# Editing a nanobody against a BrnT family toxin

The target, a bacterial BrnT family toxin: MRKHGVDFADAATIFDDPLAVTVPDEGTEESRFVTIGSDAQARVLVVVYVWRDVRIRIISARRASRSEWRQYEG

The starting binder, a 117-residue nanobody: QVQLQESGGGLVQAGGSLRLSCKASGITFSRYFMTWYRQAPGKERELVALIFVGGGKFTVDSVKGRFTISRDNVQNTVYLEMNNLKPEDTAVYYCNALRPSPGENYWGQGTQVTVSS

A model of the two together, with the target as the first chain:
Amino acid sequence: MRKHGVDFADAATIFDDPLAVTVPDEGTEESRFVTIGSDAQARVLVVVYVWRDVRIRIISARRASRSEWRQYEG
Amino acid sequence: QVQLQESGGGLVQAGGSLRLSCKASGITFSRYFMTWYRQAPGKERELVALIFVGGGKFTVDSVKGRFTISRDNVQNTVYLEMNNLKPEDTAVYYCNALRPSPGENYWGQGTQVTVSS
């Protein structure tokens, strides 16, 4: 699936980023996470996904905003 | 050959502690999410804890505060520290290595944990 020019297959490459920052999405009934990381094209993305059994399913992927990019950089 | 080998299971009294280990070979370990699952008799396999490539950790609510996942990328090993064990923690524990892109998934053989009251 693609939204805002970000293909989910490309977005999944952020999971190789050792500097990625992940927070759980508290208050949900499912294991949902938000990861901010750099993809294989060096874009900083915000990826929302769920953990189901032994797989992840990406719900959304987009380029990070300026404030989120600062959060990633520390 | 990809191999994941769990160890450290056994019999322990309630309130006790165990440390599980899972040593990996045949993969570039640092590129994989490492996960612990467990399966009790007659129940479905369930997620226990996971550790991301970047070192972020997650544990499910039923074990939060009692179990801690960690990894050693030099020794290619993931750990599960289990404290204040309860009879309901009795299960076979499995480690899993996952890399979402390009979609690799590997399992260990499992190690039995039995918690007696």

The site spans the target's helical residues Ala12, Thr13, Phe15 and Asp16, the loop at Pro18, and strands carrying Thr22, Phe33, Tyr49, Trp51 and Ile56. The binder's three CDR loops and part of its framework cover this surface. Numbering is sequential along each chain, with no antibody scheme.

All structures and effects on binding come from computation and have not been tested experimentally. Each mutant is built on the best design so far, the incumbent, and compared with it.

## 1. p.Phe58Tyr

Grafting p.Phe58Tyr onto the starting design leaves its predicted grip about the same. Either CDR2 ring rests against target Phe33, and the added hydroxyl finds no partner. Binder Leu47 loses touch with target Trp51 at no evident cost. The starting design remains the incumbent.

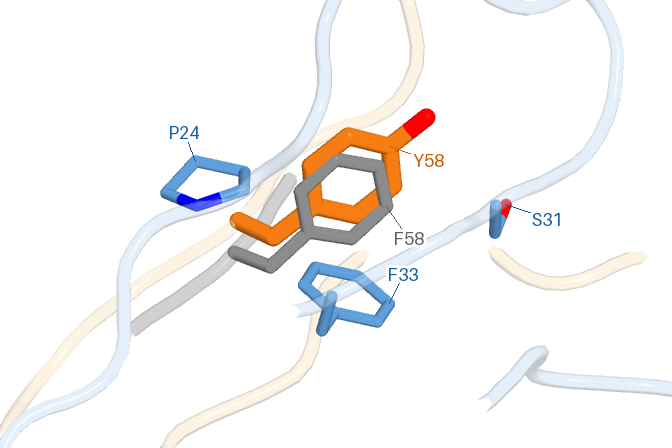
Binder p.Phe58Tyr near target Pro24, Ser31 and Phe33, with the old side chain gray, the new one orange and target residues blue. Dashes in these pictures mark polar contacts in a single prediction; the description keeps to bonds found in a majority of the models.

## 2. p.Gly56Asp

Carrying p.Gly56Asp, the binder is predicted to interact more strongly than the incumbent. The CDR2 glycine makes no lasting contact, whereas aspartate lies against target Thr22 and hydrogen-bonds to its backbone. This may give the loop an extra anchor on the strand. The mutant becomes the incumbent.

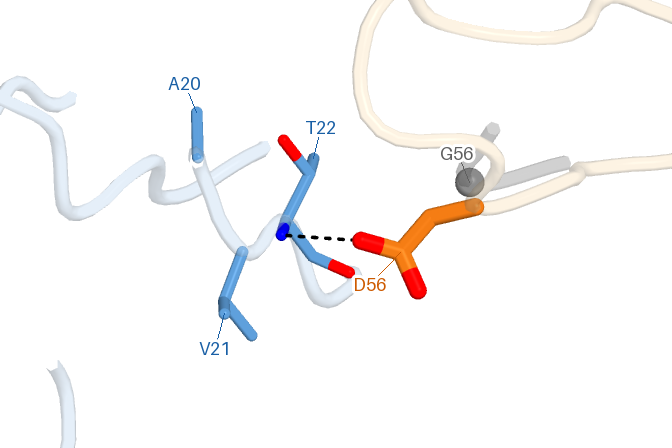
Binder p.Gly56Asp beside target Ala20, Val21 and Thr22.

## 3. p.Arg31Tyr

According to the prediction, the p.Arg31Tyr mutant binds much like the incumbent. The CDR1 arginine only grazes target Asp16, while tyrosine settles against it. Closer contact here brings no clear benefit, and Arg31 stays.

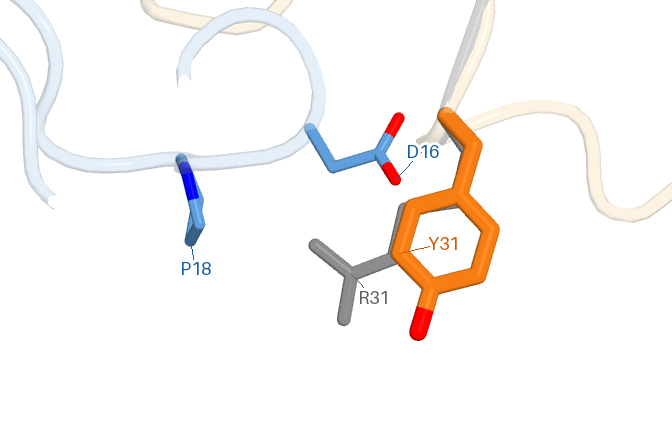
Binder p.Arg31Tyr near target Asp16 and Pro18.

## 4. p.Gly54Tyr

If p.Gly54Tyr were made, binding would probably be severely compromised. The CDR2 glycine skims target Asp17, Pro18 and Ala20, and with tyrosine there the binder cannot be placed reliably. The ring may have no room, or the loop may need glycine's backbone flexibility. Gly54 stays.

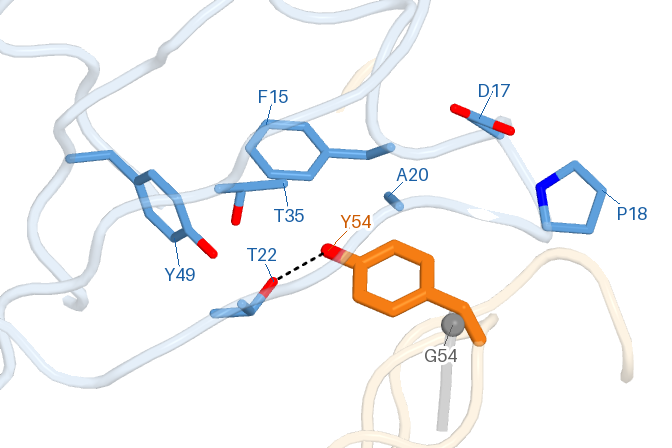
Binder p.Gly54Tyr with target residues including Asp17, Pro18 and Ala20.

## 5. p.Phe52Arg

For p.Phe52Arg, predicted binding is lower. The CDR2 phenylalanine nestles among target Thr22, Phe33 and Tyr49. Arginine still touches the first two and hydrogen-bonds to Thr22 and Tyr49. Binder Asp56 gains contacts with target Val21 and Thr22, while binder Asn105 loses its backbone bond to target Val54.

The new bonds probably cannot repay the cost of burying a charge in place of a nonpolar ring. The edit is dropped.

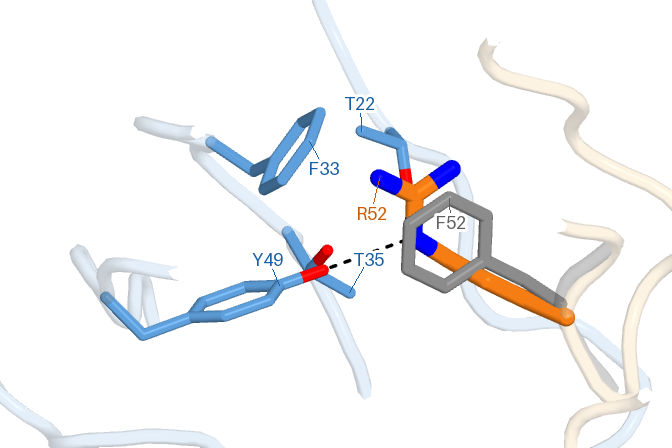
Binder p.Phe52Arg among target Thr22, Phe33, Thr35 and Tyr49.

## 6. p.Leu50Arg

Honestly, the p.Leu50Arg mutant looks like a step backward in the model. Both CDR2 side chains touch target Trp51, but the surroundings shift. Binder Phe33 and Leu98 reach target Ile56, and binder Phe52 trades target Tyr49 for Trp51. Binder Tyr37 also loses its hydrogen bond to that tryptophan. A longer side chain seems to disturb a snug arrangement, so Leu50 stays.

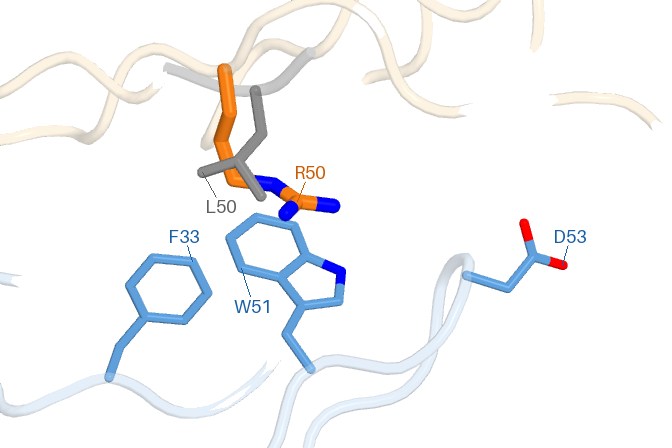
Binder p.Leu50Arg near target Phe33, Trp51 and Asp53.

## 7. p.Phe33Tyr + p.Asp56Ser

Grafting p.Phe33Tyr + p.Asp56Ser onto the incumbent loosens its predicted grip. In CDR1, tyrosine keeps phenylalanine's contacts with target Phe15 and Trp51 and adds a hydrogen bond to the Phe15 backbone. Serine reproduces aspartate's contacts with target Thr22, while binder Asn105 loses its bond to target Val54. This mutant alone cannot show which edit is responsible, and neither is kept.

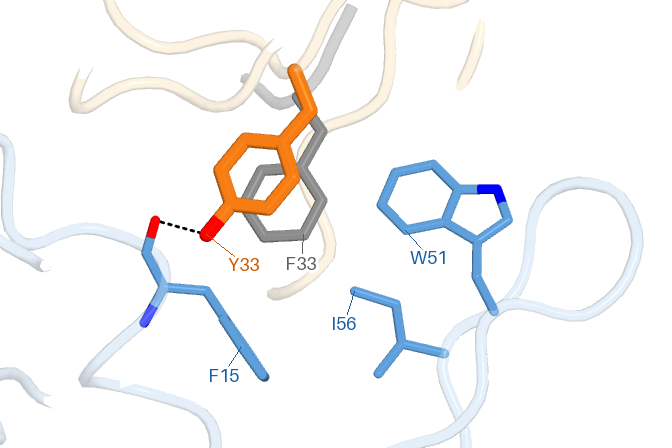
Binder p.Phe33Tyr near target Phe15, Trp51 and Ile56.

## 8. p.Phe52Tyr

Carrying p.Phe52Tyr, the binder forms a weaker modeled interaction than the incumbent. Tyrosine stays against target Thr22 and Tyr49 and hydrogen-bonds to Tyr49 and Trp51, but gives up contact with target Phe33. As with arginine, polar bonds seem a poor exchange for phenylalanine's fit. Binder Phe52 stays.

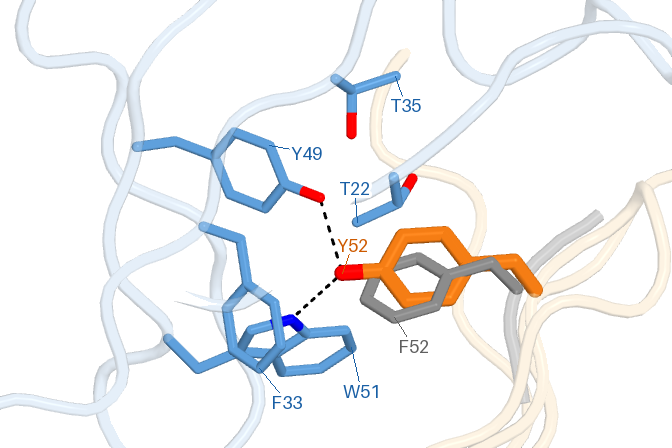
Binder p.Phe52Tyr among target Thr22, Phe33, Tyr49 and Trp51.

## 9. p.Asn105Leu

According to the prediction, the p.Asn105Leu mutant binds about as well as the incumbent. The CDR3 asparagine touches target Val54 and hydrogen-bonds to its backbone, and leucine keeps only the nonpolar contact. Either the bond is worth little or leucine compensates for it. The incumbent is unchanged.

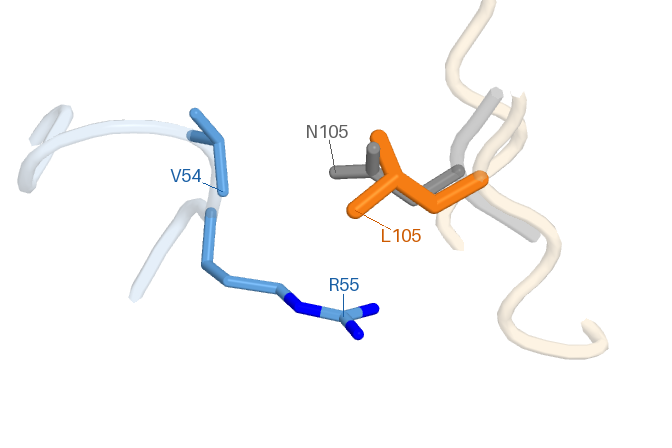
Binder p.Asn105Leu beside target Val54 and Arg55.

## 10. p.Phe52His + p.Asp56Gly

If p.Phe52His + p.Asp56Gly were made, binding would be expected to suffer badly. No dependable complex emerges, so the new contacts are unknown. The pair puts a smaller, polar ring where phenylalanine meets target Thr22, Phe33 and Tyr49, and removes the aspartate beside Thr22. Weakening neighboring CDR2 anchors together may be too much, and both edits are dropped.

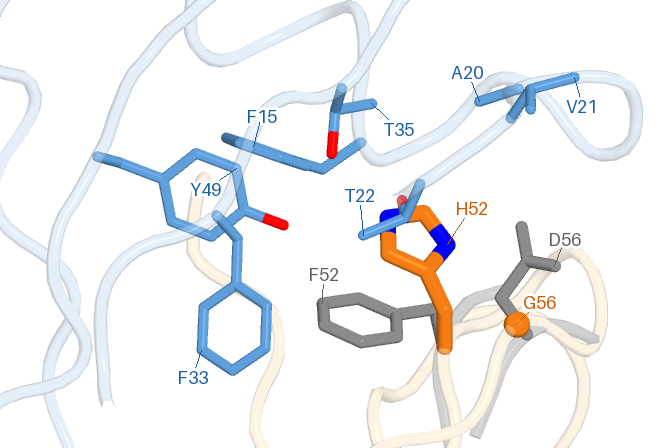
Binder p.Phe52His + p.Asp56Gly with target residues including Thr22, Phe33 and Tyr49.

## 11. p.Thr35Phe

For p.Thr35Phe, computed binding is far lower. The small CDR1 threonine sits against target Trp51, and with phenylalanine the model finds no convincing arrangement. Several binder side chains already surround that tryptophan, so a new ring probably overcrowds it. Binder Thr35 stays.

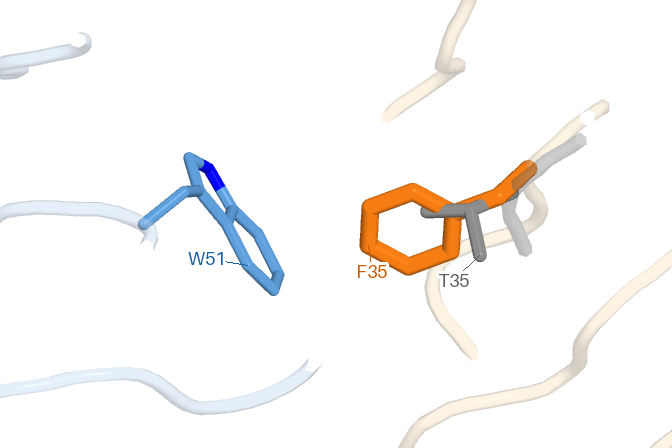
Binder p.Thr35Phe next to target Trp51.

## 12. p.Phe58Trp + p.Leu98Tyr

Honestly, the p.Phe58Trp + p.Leu98Tyr mutant looks like an improvement in the model. Tryptophan keeps the contact with target Phe33. In CDR3, leucine touches only target Trp51, whereas tyrosine also reaches Arg55 and Ile56 and hydrogen-bonds to the Ile56 backbone.

That wider reach is a plausible explanation, but the larger ring at binder position 58 may also contribute. Both edits enter the incumbent.

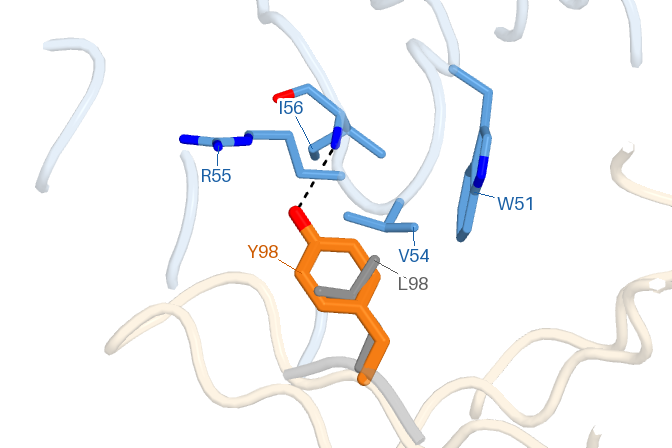
Binder p.Leu98Tyr near target Trp51, Val54, Arg55 and Ile56.

## 13. p.Tyr98Arg

Grafting p.Tyr98Arg onto the incumbent greatly loosens its predicted grip. Arginine still touches target Trp51 and Ile56, but swaps contact with Arg55 for Val54 and moves its backbone hydrogen bond from Ile56 to Val54. Binder Asn105 loses its own bond there, while binder Phe33 reaches target Ile56.

A positive charge probably suits this largely nonpolar patch poorly, especially near target Arg55. Tyr98 stays.

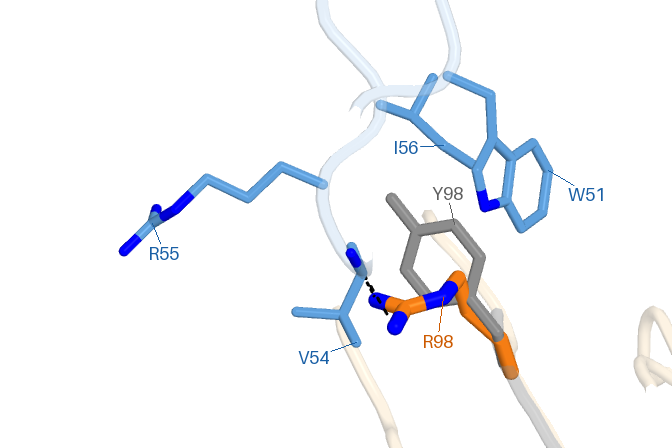
Binder p.Tyr98Arg near target Trp51, Val54, Arg55 and Ile56.

## 14. p.Lys57Thr

Carrying p.Lys57Thr, the binder roughly matches the incumbent's predicted interaction. Neither side chain at this CDR2 position makes lasting contact with the target, which probably explains the indifference. The edit is not kept.

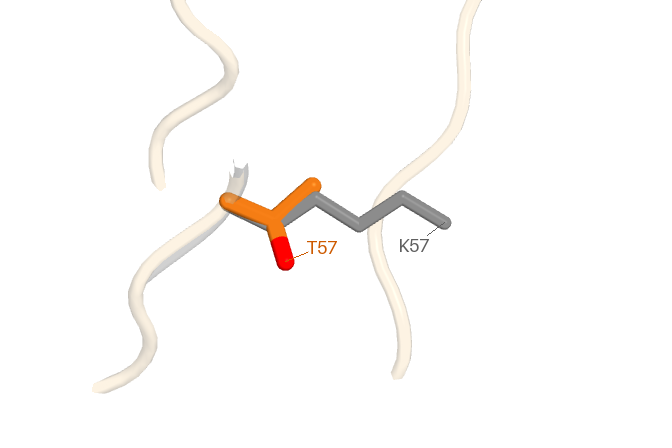
Binder p.Lys57Thr, with no target residue close enough to be drawn.

## 15. p.Asp56Ser

According to the prediction, the p.Asp56Ser mutant binds worse than the incumbent. Both residues touch target Thr22 and hydrogen-bond to its backbone, so the contacts do not explain the difference. Aspartate's charge or geometry may matter, and it stays. The serine edit could therefore account for the loss in mutant 7.

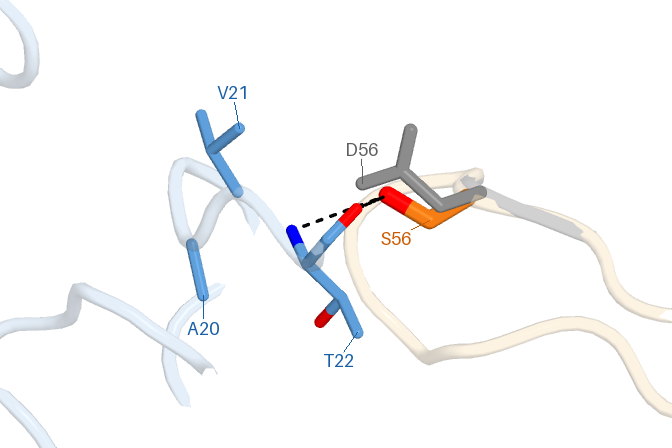
Binder p.Asp56Ser beside target Ala20, Val21 and Thr22.

## 16. p.Phe52Ser

If p.Phe52Ser were made, binding would probably be compromised. Serine only brushes target Thr22 and no longer reaches Phe33 or Tyr49, although binder Leu50 picks up contact with target Phe33. The pocket is presumably left underfilled, again suggesting that it suits a nonpolar ring. The edit is dropped.

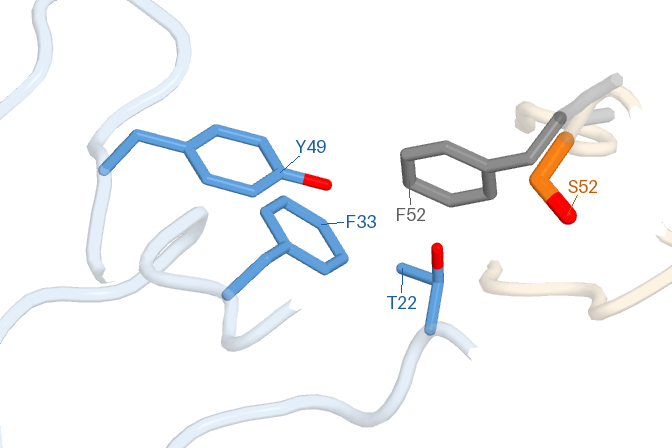
Binder p.Phe52Ser near target Thr22, Phe33 and Tyr49.

## 17. p.Leu50Tyr

For p.Leu50Tyr, predicted binding is much lower. Tyrosine keeps leucine's contact with target Trp51 and adds target Phe33, so lost contacts are not the cause. Taken with the arginine mutant, this suggests little room for larger, more polar side chains. Leu50 stays.

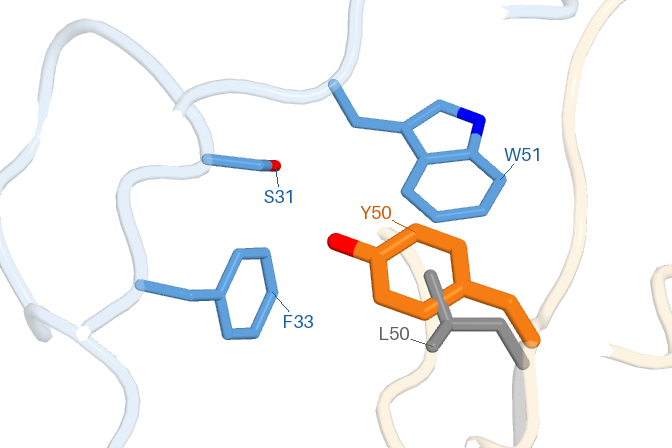
Binder p.Leu50Tyr near target Ser31, Phe33 and Trp51.

## 18. p.Phe33Tyr + p.Asn105Met

Honestly, the p.Phe33Tyr + p.Asn105Met mutant looks like a setback for predicted binding. Tyrosine keeps target Phe15 and Trp51, this time without a hydrogen bond. Methionine gives up the bond to the target's Val54 backbone and lies along Val54 and Arg55. Binder Leu50 and Trp58 gain target Phe33 and Ser31, respectively.

Leucine is tolerated at binder position 105, which casts some suspicion on the tyrosine, but neither edit is tested alone. Both are dropped.

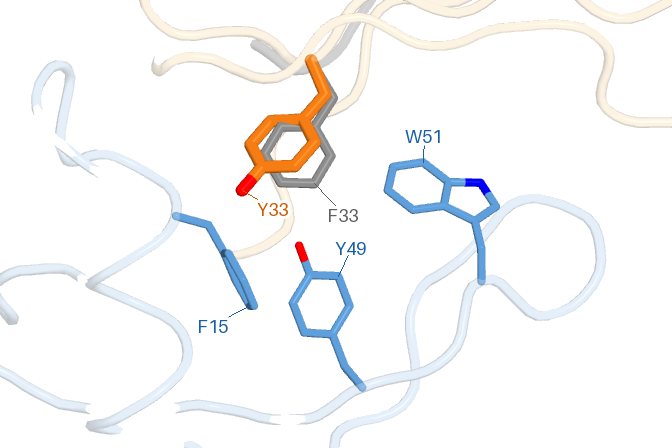
Binder p.Phe33Tyr near target Phe15, Tyr49 and Trp51.

## 19. p.Phe33Ile

Grafting p.Phe33Ile onto the incumbent improves its predicted grip. Isoleucine retains the contacts with target Phe15 and Trp51, while binder Phe52 now reaches Trp51 and binder Trp58 meets target Ser31. A more compact nonpolar side chain may let its neighbors settle closer. This mutant becomes the incumbent.

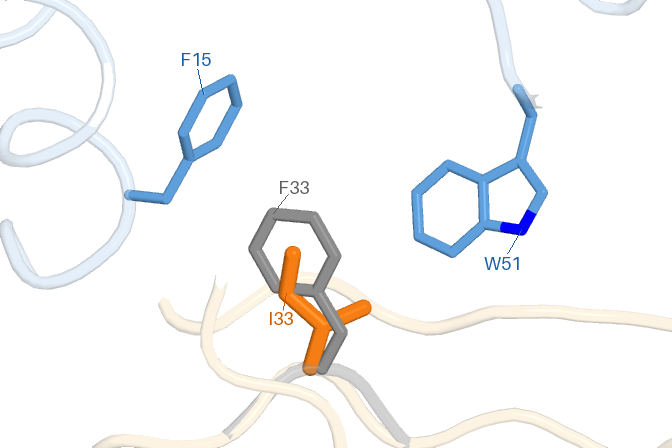
Binder p.Phe33Ile against target Phe15 and Trp51.

## What this target wants

The best design overall carries p.Phe33Ile + p.Gly56Asp + p.Phe58Trp + p.Leu98Tyr. It is predicted to bind far better than the starting design, through a confidently modeled interface.

Its sequence: QVQLQESGGGLVQAGGSLRLSCKASGITFSRYIMTWYRQAPGKERELVALIFVGGDKWTVDSVKGRFTISRDNVQNTVYLEMNNLKPEDTAVYYCNAYRPSPGENYWGQGTQVTVSS

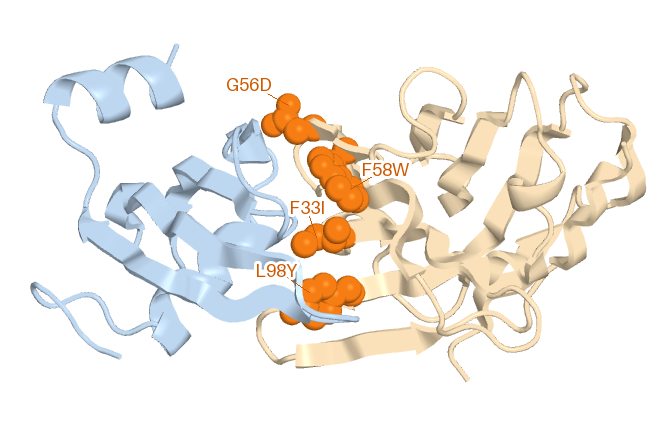
The final complex, with the target pale blue, the binder pale orange and side chains that differ from the start as orange spheres.

The predictions favor a close, mostly nonpolar fit around target Trp51, supplied by binder Ile33, Thr35, Tyr37, Leu47, Leu50, Phe52 and Tyr98. Binder positions 33, 35 and 50 do best with compact side chains, and position 52 prefers phenylalanine to every replacement tried.

Toward the edges, they favor binder Asp56 at the target's Thr22 backbone. They also favor the pairing of binder Tyr98, beside target Arg55 and Ile56, with Trp58 against target Ser31 and Phe33. Binder Arg99 forms a salt bridge with target Asp16, and Pro100 and Ser101 cover the helix, though no mutant tests these. Binder positions 31, 57 and 105 each tolerate a swap.

The predictions argue against bulky rings at binder positions 35, 50 and 54, arginine at 50, 52 and 98, and serine at 52 and 56. Above all, they discourage trading a good nonpolar fit for extra hydrogen bonds.